The site on this DUF2623 family protein posed a problem of mixed chemistry. Its helices displayed nonpolar side chains alongside acidic and other polar groups, so a binder had to cover an oily surface without stranding nearby charges away from water or a partner.

Target sequence: MTQRTNMATTLFEVGFQAGLDADEAPDAFDMSRYKQHYVLGFVVGRSIVESGQRASRMAGAAMAGELGARYSLPLDLLLVELEFSLEQKEKVRSSYEKITEGAKNG

Starting nanobody sequence: QVQLVESGGGLVQAGGSLRLSCAASGSTFSDLAMGWYRQAPGKQRDFLAVISSDGSKFYADSVKGRFTISRDNAKNTAYLQMNSLKVEDTAVYYCAAYEFGGRTQRYWGQGTQVTVSS

Predicted complex (target, then binder):
Amino acid sequence: MTQRTNMATTLFEVGFQAGLDADEAPDAFDMSRYKQHYVLGFVVGRSIVESGQRASRMAGAAMAGELGARYSLPLDLLLVELEFSLEQKEKVRSSYEKITEGAKNG
Amino acid sequence: QVQLVESGGGLVQAGGSLRLSCAASGSTFSDLAMGWYRQAPGKQRDFLAVISSDGSKFYADSVKGRFTISRDNAKNTAYLQMNSLKVEDTAVYYCAAYEFGGRTQRYWGQGTQVTVSS
Repeated sequence: MTQRTNMATTLFEVGFQAGLDADEAPDAFDMSRYKQHYVLGFVVGRSIVESGQRASRMAGAAMAGELGARYSLPLDLLLVELEFSLEQKEKVRSSYEKITEGAKNG
Repeated sequence: QVQLVESGGGLVQAGGSLRLSCAASGSTFSDLAMGWYRQAPGKQRDFLAVISSDGSKFYADSVKGRFTISRDNAKNTAYLQMNSLKVEDTAVYYCAAYEFGGRTQRYWGQGTQVTVSS
């Protein structure tokens, strides 16, 4: 394996392919062993699959927010790394906050 | 089966710009996600960008701010606009398409050569 010019980008790519290929999203415990950029890649891959499988324009954004919160990715990282429309960004935020608010109550 | 044909590659000076095109057939294009990868000689094929069916986009850190992925569903075509090109961007560039169903299936184009001279 030759050297890489950006290690974070490589972890994104491995996670991204895993997210595209997965049958289901792992729980937060299983995902906790992975580094942040792998987890981000996974969430991106799952978001794209969800967008392709649903009629709703917001389905991918909702998935990104939900999984991002469950896997403890910073919200700012999600919004910087994924280029969403303003409407989609609002959906990411609301879906993210729904999970973090639920965790406080649990 | 999805078929993909890249075009727009060539020789360009460092600092220049180039736009790649990827024409898709064999599936409903608006349902596909589209991606771009590249492979330099002796290296792994690297992810660059993806655009979902709903238009959301993601970029590898190495090209963020310089490359823009887009799609034109009326023309069944995805694009990669490459600005501020560097010699290290020299590679064969591949289009990918992702078809969703029970399992995600990925399709590749033949590749188009981009060469950036100093």

All structures and outcomes described here came from computation, and no affinity was measured. Residues are numbered sequentially along each chain, not by an antibody scheme, and belong to the nanobody unless marked as the target's. Each mutant was built on and compared with the current lead, initially the starting design.

## Mutant 1: S52R/F58I

S52R/F58I was predicted to weaken binding greatly. Of these CDR2 residues, F58 had rested against target F12, V44, E81 and L82, while S52 had only grazed target I48 and S51. The mutant could not be placed reliably on the target. Either the lost aromatic ring or the bulky new arginine could have been responsible.

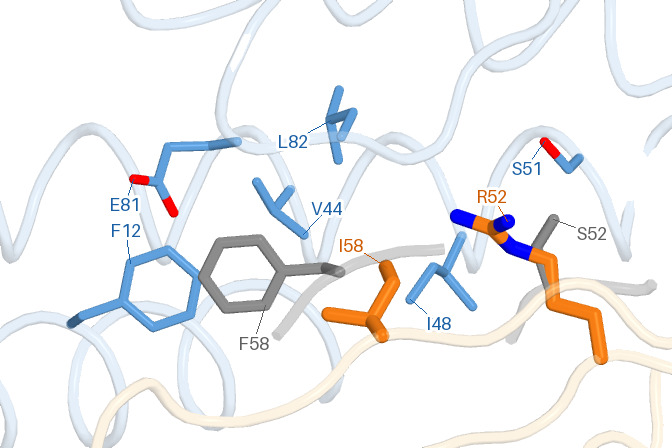
S52R and F58I near target F12, V44, I48 and S51, with old side chains gray, new ones orange and target residues blue. Here and below, any dashes link polar atoms that lie close in one sampled model; the text counts only contacts that most of the models share.

## Mutant 2: F58W/R103Q

Predicted affinity fell sharply with F58W/R103Q, and no dependable binding geometry emerged. R103, in CDR3, had made no lasting contact, so suspicion fell on position 58. Tryptophan is aromatic too, but may have been too large for the space beside target V44 and L82.

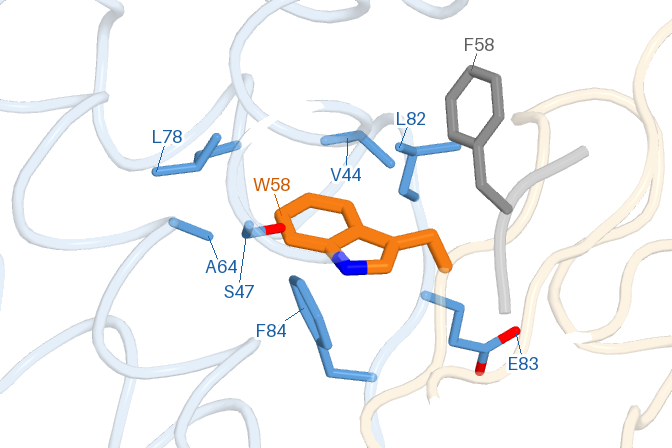
F58W among target residues including V44, L78, L82 and F84.

## Mutant 3: M34I/R106T

M34I/R106T was predicted to strengthen binding greatly, and this mutant became the current lead. Position 34, in CDR1, had no stable target contact before or after, and CDR3 position 106 gave up its hydrogen bond to target Q17. Elsewhere, S53 and the backbone of D54 gained hydrogen bonds to the side chain of target S51. Contacts at the substituted positions did not explain the gain, which may have been indirect.

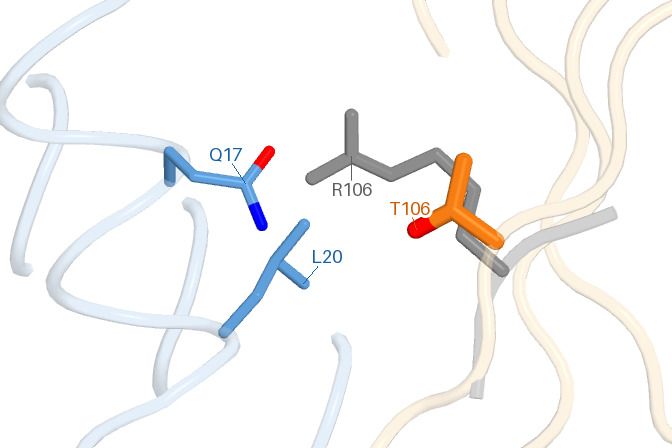
R106T beside target Q17 and L20.

## Mutant 4: S53N/T106Q

With S53N/T106Q, predicted affinity rose, and both substitutions were carried forward. In CDR2, N53 kept serine's hydrogen bond to the side chain of target S51, while also bonding to its backbone and packing against it. D54 lost its own backbone bond and packing there, and Q106 only brushed target Q17. The longer amide at 53 plausibly suited this polar spot, though it was not tested alone.

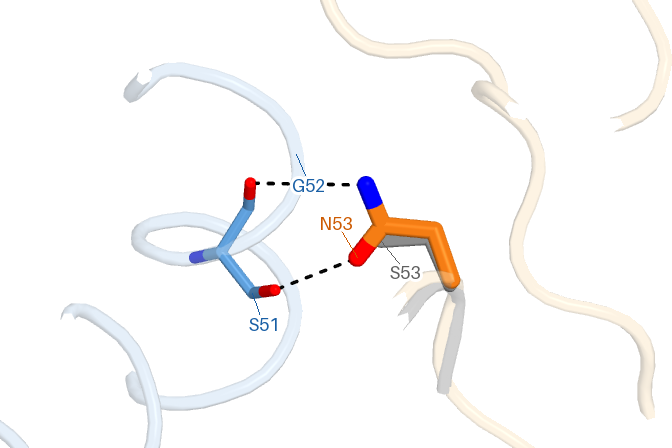
S53N beside target S51 and G52.

## Mutant 5: K57R/F58I

K57R/F58I brought a large fall in predicted affinity. In CDR2, R57 preserved lysine's main-chain hydrogen bond and packing with target E83 and added a salt bridge. I58 met target V44 and L82, as phenylalanine had, and also target F12. These contacts gave no evident reason for the loss, although a branched side chain may fill the space less well than a flat ring.

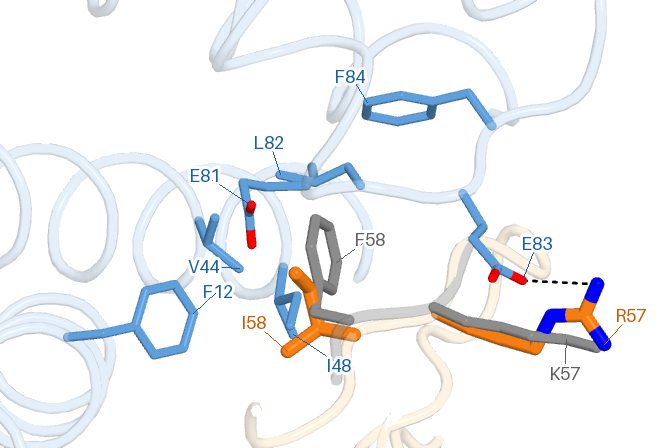
K57R and F58I with target residues including F12, V44, L82 and E83.

## Mutant 6: S52N/R103L/Q106G

Binding was predicted to weaken markedly with S52N/R103L/Q106G. N52 pressed against target I48, which serine had only skimmed, while neighboring N53 and D54 lost hydrogen bonds to target S51. L103 forfeited the salt bridge that R103 made with target D23 in the current lead, and G106 no longer reached target Q17. Crowding at 52 may have displaced CDR2, but the effects could not be separated.

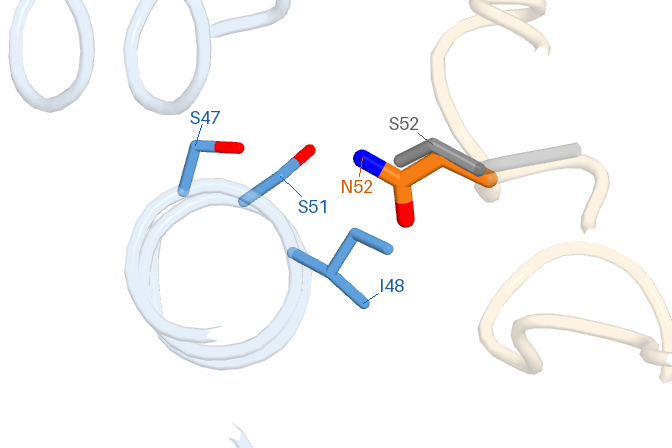
S52N beside target S47, I48 and S51.

## Mutant 7: Y98L/T104P

Predicted affinity fell with the CDR3 pair Y98L/T104P. Y98 had covered target F16 and L20, whereas leucine reached only the latter. P104 lay against target V49 but lost threonine's hydrogen bond to the backbone of target L20. Proline cannot donate such a bond, and its new nonpolar contact apparently did not repay the losses.

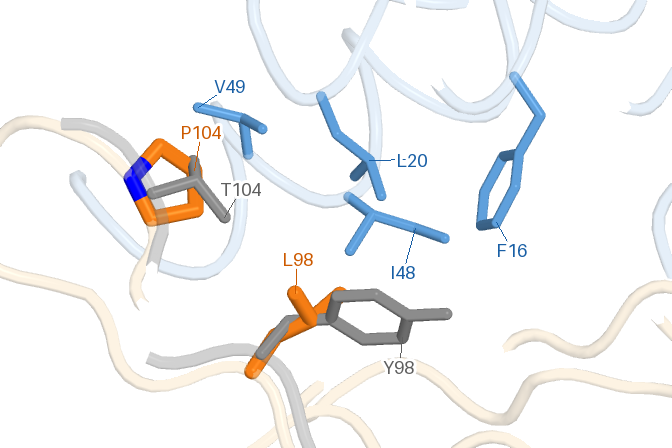
Y98L and T104P with target F16, L20, I48 and V49.

## Mutant 8: K57R/Y98F/F100S

K57R/Y98F/F100S was predicted to weaken binding substantially. R57 retained the main-chain bond to target E83, and F98 kept tyrosine's packing partners. In CDR3, however, F100 had spanned target I48, V49 and G52, of which serine reached only V49. V50 also lost contact with target I48, and N53 loosened its hold on target S51, despite new contacts from A33 and D54. Removal of the ring at 100 seemed the likeliest cause.

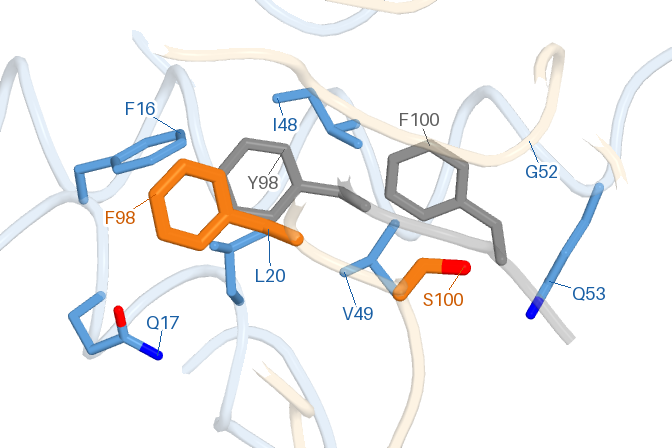
Y98F and F100S with target residues including F16, L20, I48 and V49.

## Mutant 9: Y98T/F100Q

Y98T/F100Q sent predicted affinity far down and left no trustworthy model of the complex. Rings that had covered target F16, L20, I48 and V49 gave way to smaller, polar side chains, which were probably poor partners for that hydrophobic surface.

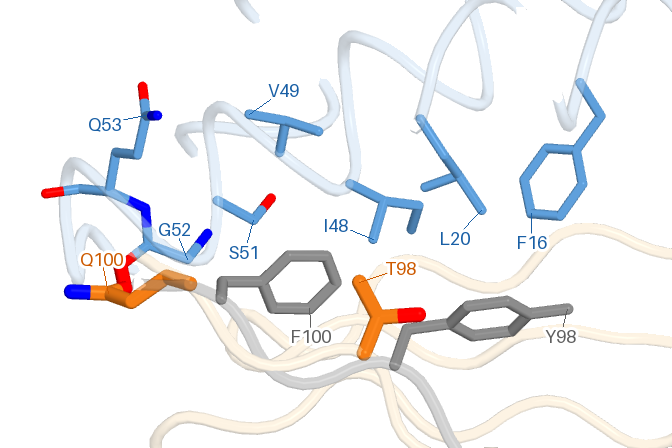
Y98T and F100Q with target residues including F16, L20, I48 and G52.

## Mutant 10: V50L/F100E

Much weaker binding was predicted for V50L/F100E, whose position on the target was uncertain. V50, in CDR2, had nestled against target F16 and I48. Leucine might have crowded that spot, and glutamate at 100 would have brought a charge to the nonpolar patch around target I48 and V49.

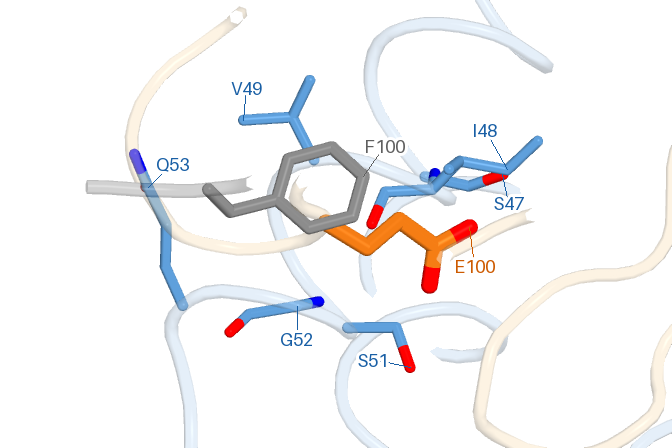
F100E, overlaid on the earlier design's pose, near target I48, V49 and G52.

## Mutant 11: F100Q/T104Y

Predicted affinity fell steeply with F100Q/T104Y. Q100 still touched target G52 but left target I48 and V49. Y104 traded the bond to the backbone of target L20 for one to target Q17, and packed against target L20 and D21. These additions apparently could not compensate for the lost hydrophobic cover at 100, though tyrosine may have carried its own cost.

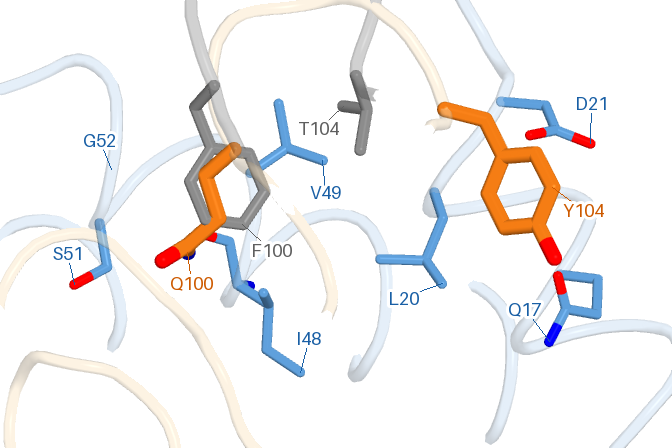
F100Q and T104Y with target residues including Q17, L20, D21 and G52.

## Mutant 12: S52A/S56G/K57R

S52A/S56G/K57R was predicted to strengthen binding, and all three substitutions passed into the current lead. A52 stayed in light contact with target I48. G56 merely grazed target E83 and F84, where serine had packed against the latter, and R57 kept the main-chain bond to target E83 without lysine's packing. The sparser contacts did not account for the gain. Smaller residues at 52 and 56 may have let CDR2 settle more comfortably.

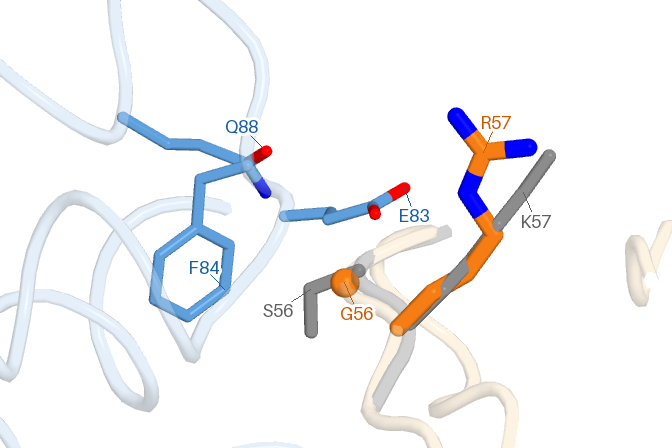
S56G and K57R beside target E83, F84 and Q88.

## Mutant 13: R57K/R103G

R57K/R103G left predicted affinity essentially unchanged, and the current lead was retained. Lysine made the same main-chain bond to target E83 as arginine, while G103 lost the salt bridge to target D23. Unless the effects canceled, that bridge contributed little, as is common when water competes for charged groups.

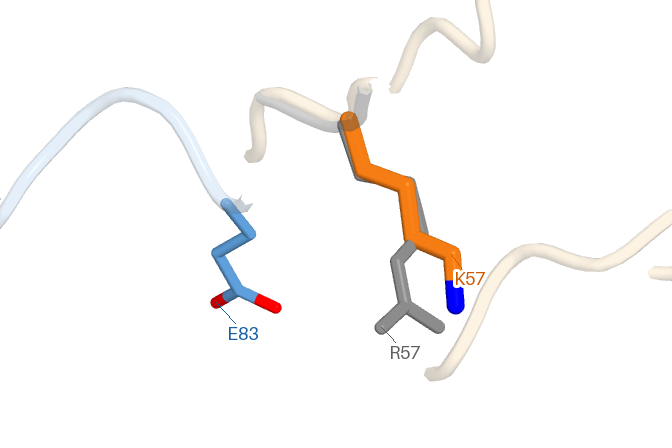
R57K beside target E83.

## Mutant 14: A52I/F58Q

A52I/F58Q was predicted to weaken binding severely, and its contacts could not be assigned with confidence. In the current lead, F58 sat among target F12, L40, V44 and E81, a largely nonpolar setting that glutamine probably suited poorly. Isoleucine at 52 may also have been too bulky beside target I48.

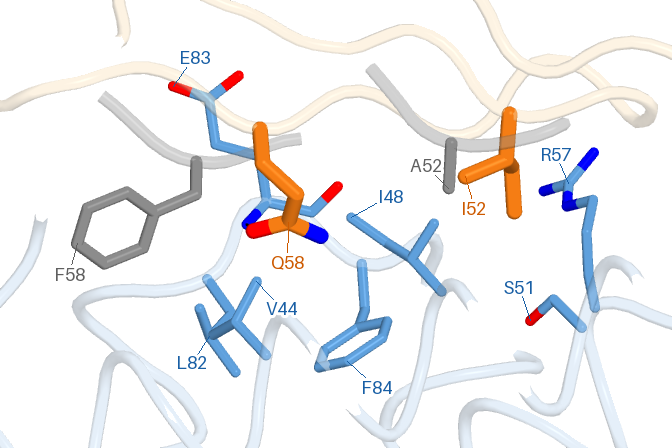
A52I and F58Q with target residues including V44, I48, S51 and L82.

## Mutant 15: V50M/R57N

With V50M/R57N, predicted affinity fell a long way and no reliable arrangement was found. Methionine may have fitted against target F16 and I48 less neatly than compact valine. Asparagine could in principle have kept the main-chain bond to target E83, but might have altered the local backbone shape.

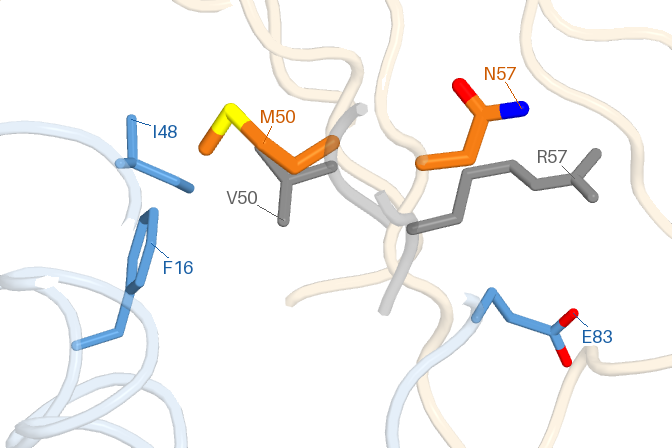
V50M and R57N with target F16, I48 and E83.

## Mutant 16: G56N/R57G

A large drop in predicted affinity followed G56N/R57G. N56 packed against target F84 and hydrogen-bonded to target Q88, while D54 lost its backbone bond to that glutamine. G57 kept the bond to target E83, and the G101 backbone gained one to target Q53. The contacts left the drop unexplained, though glycine at 57 may have made the segment too flexible.

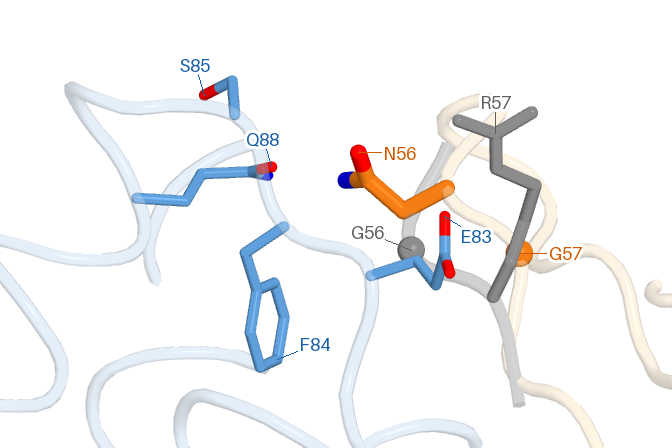
G56N and R57G beside target E83, F84, S85 and Q88.

## Mutant 17: F58L/F100I

F58L/F100I was predicted to weaken binding greatly and yielded no convincing complex. Both replacements remained hydrophobic, so oiliness alone seemed insufficient. At least one of the patches, around target V44 or target I48, probably favored phenylalanine's size and flat shape.

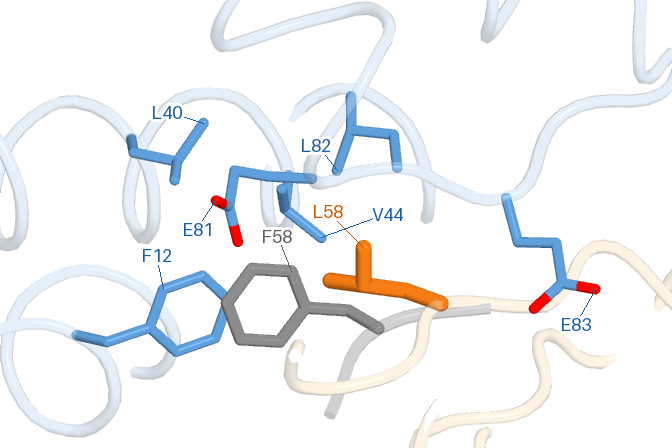
F58L among target residues including F12, L40, V44 and E81.

## Mutant 18: F58R/F100N

Predicted affinity fell heavily with F58R/F100N, and the binding mode was unresolved. Although target E81 was nearby, arginine at 58 would have carried its charge among target F12, L40 and V44. Asparagine at 100 probably offered little cover for target I48 and V49.

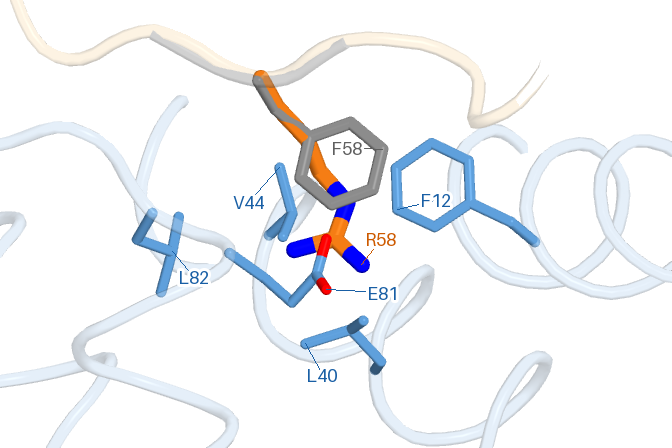
F58R, overlaid on the earlier design's pose, near target F12, L40, V44 and E81.

## What the target favored

Mutant 12 was the best design overall. It carried M34I/S52A/S53N/S56G/K57R/R106Q, had a confidently modelled interface, and was predicted to bind far more strongly than the starting nanobody.

Final sequence: QVQLVESGGGLVQAGGSLRLSCAASGSTFSDLAIGWYRQAPGKQRDFLAVIANDGGRFYADSVKGRFTISRDNAKNTAYLQMNSLKVEDTAVYYCAAYEFGGRTQQYWGQGTQVTVSS

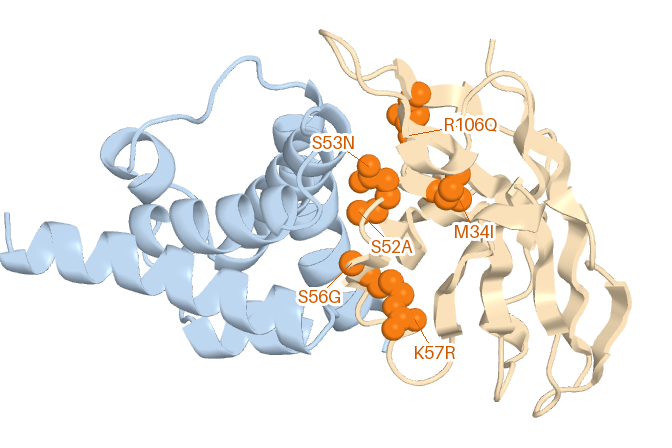
The final complex, with the target pale blue, the binder pale orange and side chains that differ from the start as orange spheres.

The predictions favored keeping the hydrophobic center: F58 against target F12, L40 and V44, and F100 across target I48, V49 and G52. Compact V50, aromatic Y98 and the unvaried framework residue F47 completed the cover around target F16 and L20. Every mutant that replaced either F58 or F100 fared far worse, although each carried other substitutions too.

Around that center, the predictions favored small residues at 52 and 56, asparagine at 53 bonding to target S51, and threonine at 104 bonding to the backbone of target L20. Either arginine or lysine served at 57, whose main chain paired with target E83. I34 and the removal of R106 were favored together for unclear reasons, whereas the salt bridge from R103 appeared dispensable. The modelled results argued against added bulk at 50 or 52, glycine or asparagine at 57, and any trade of the central phenylalanine rings for extra polar contacts at the rim.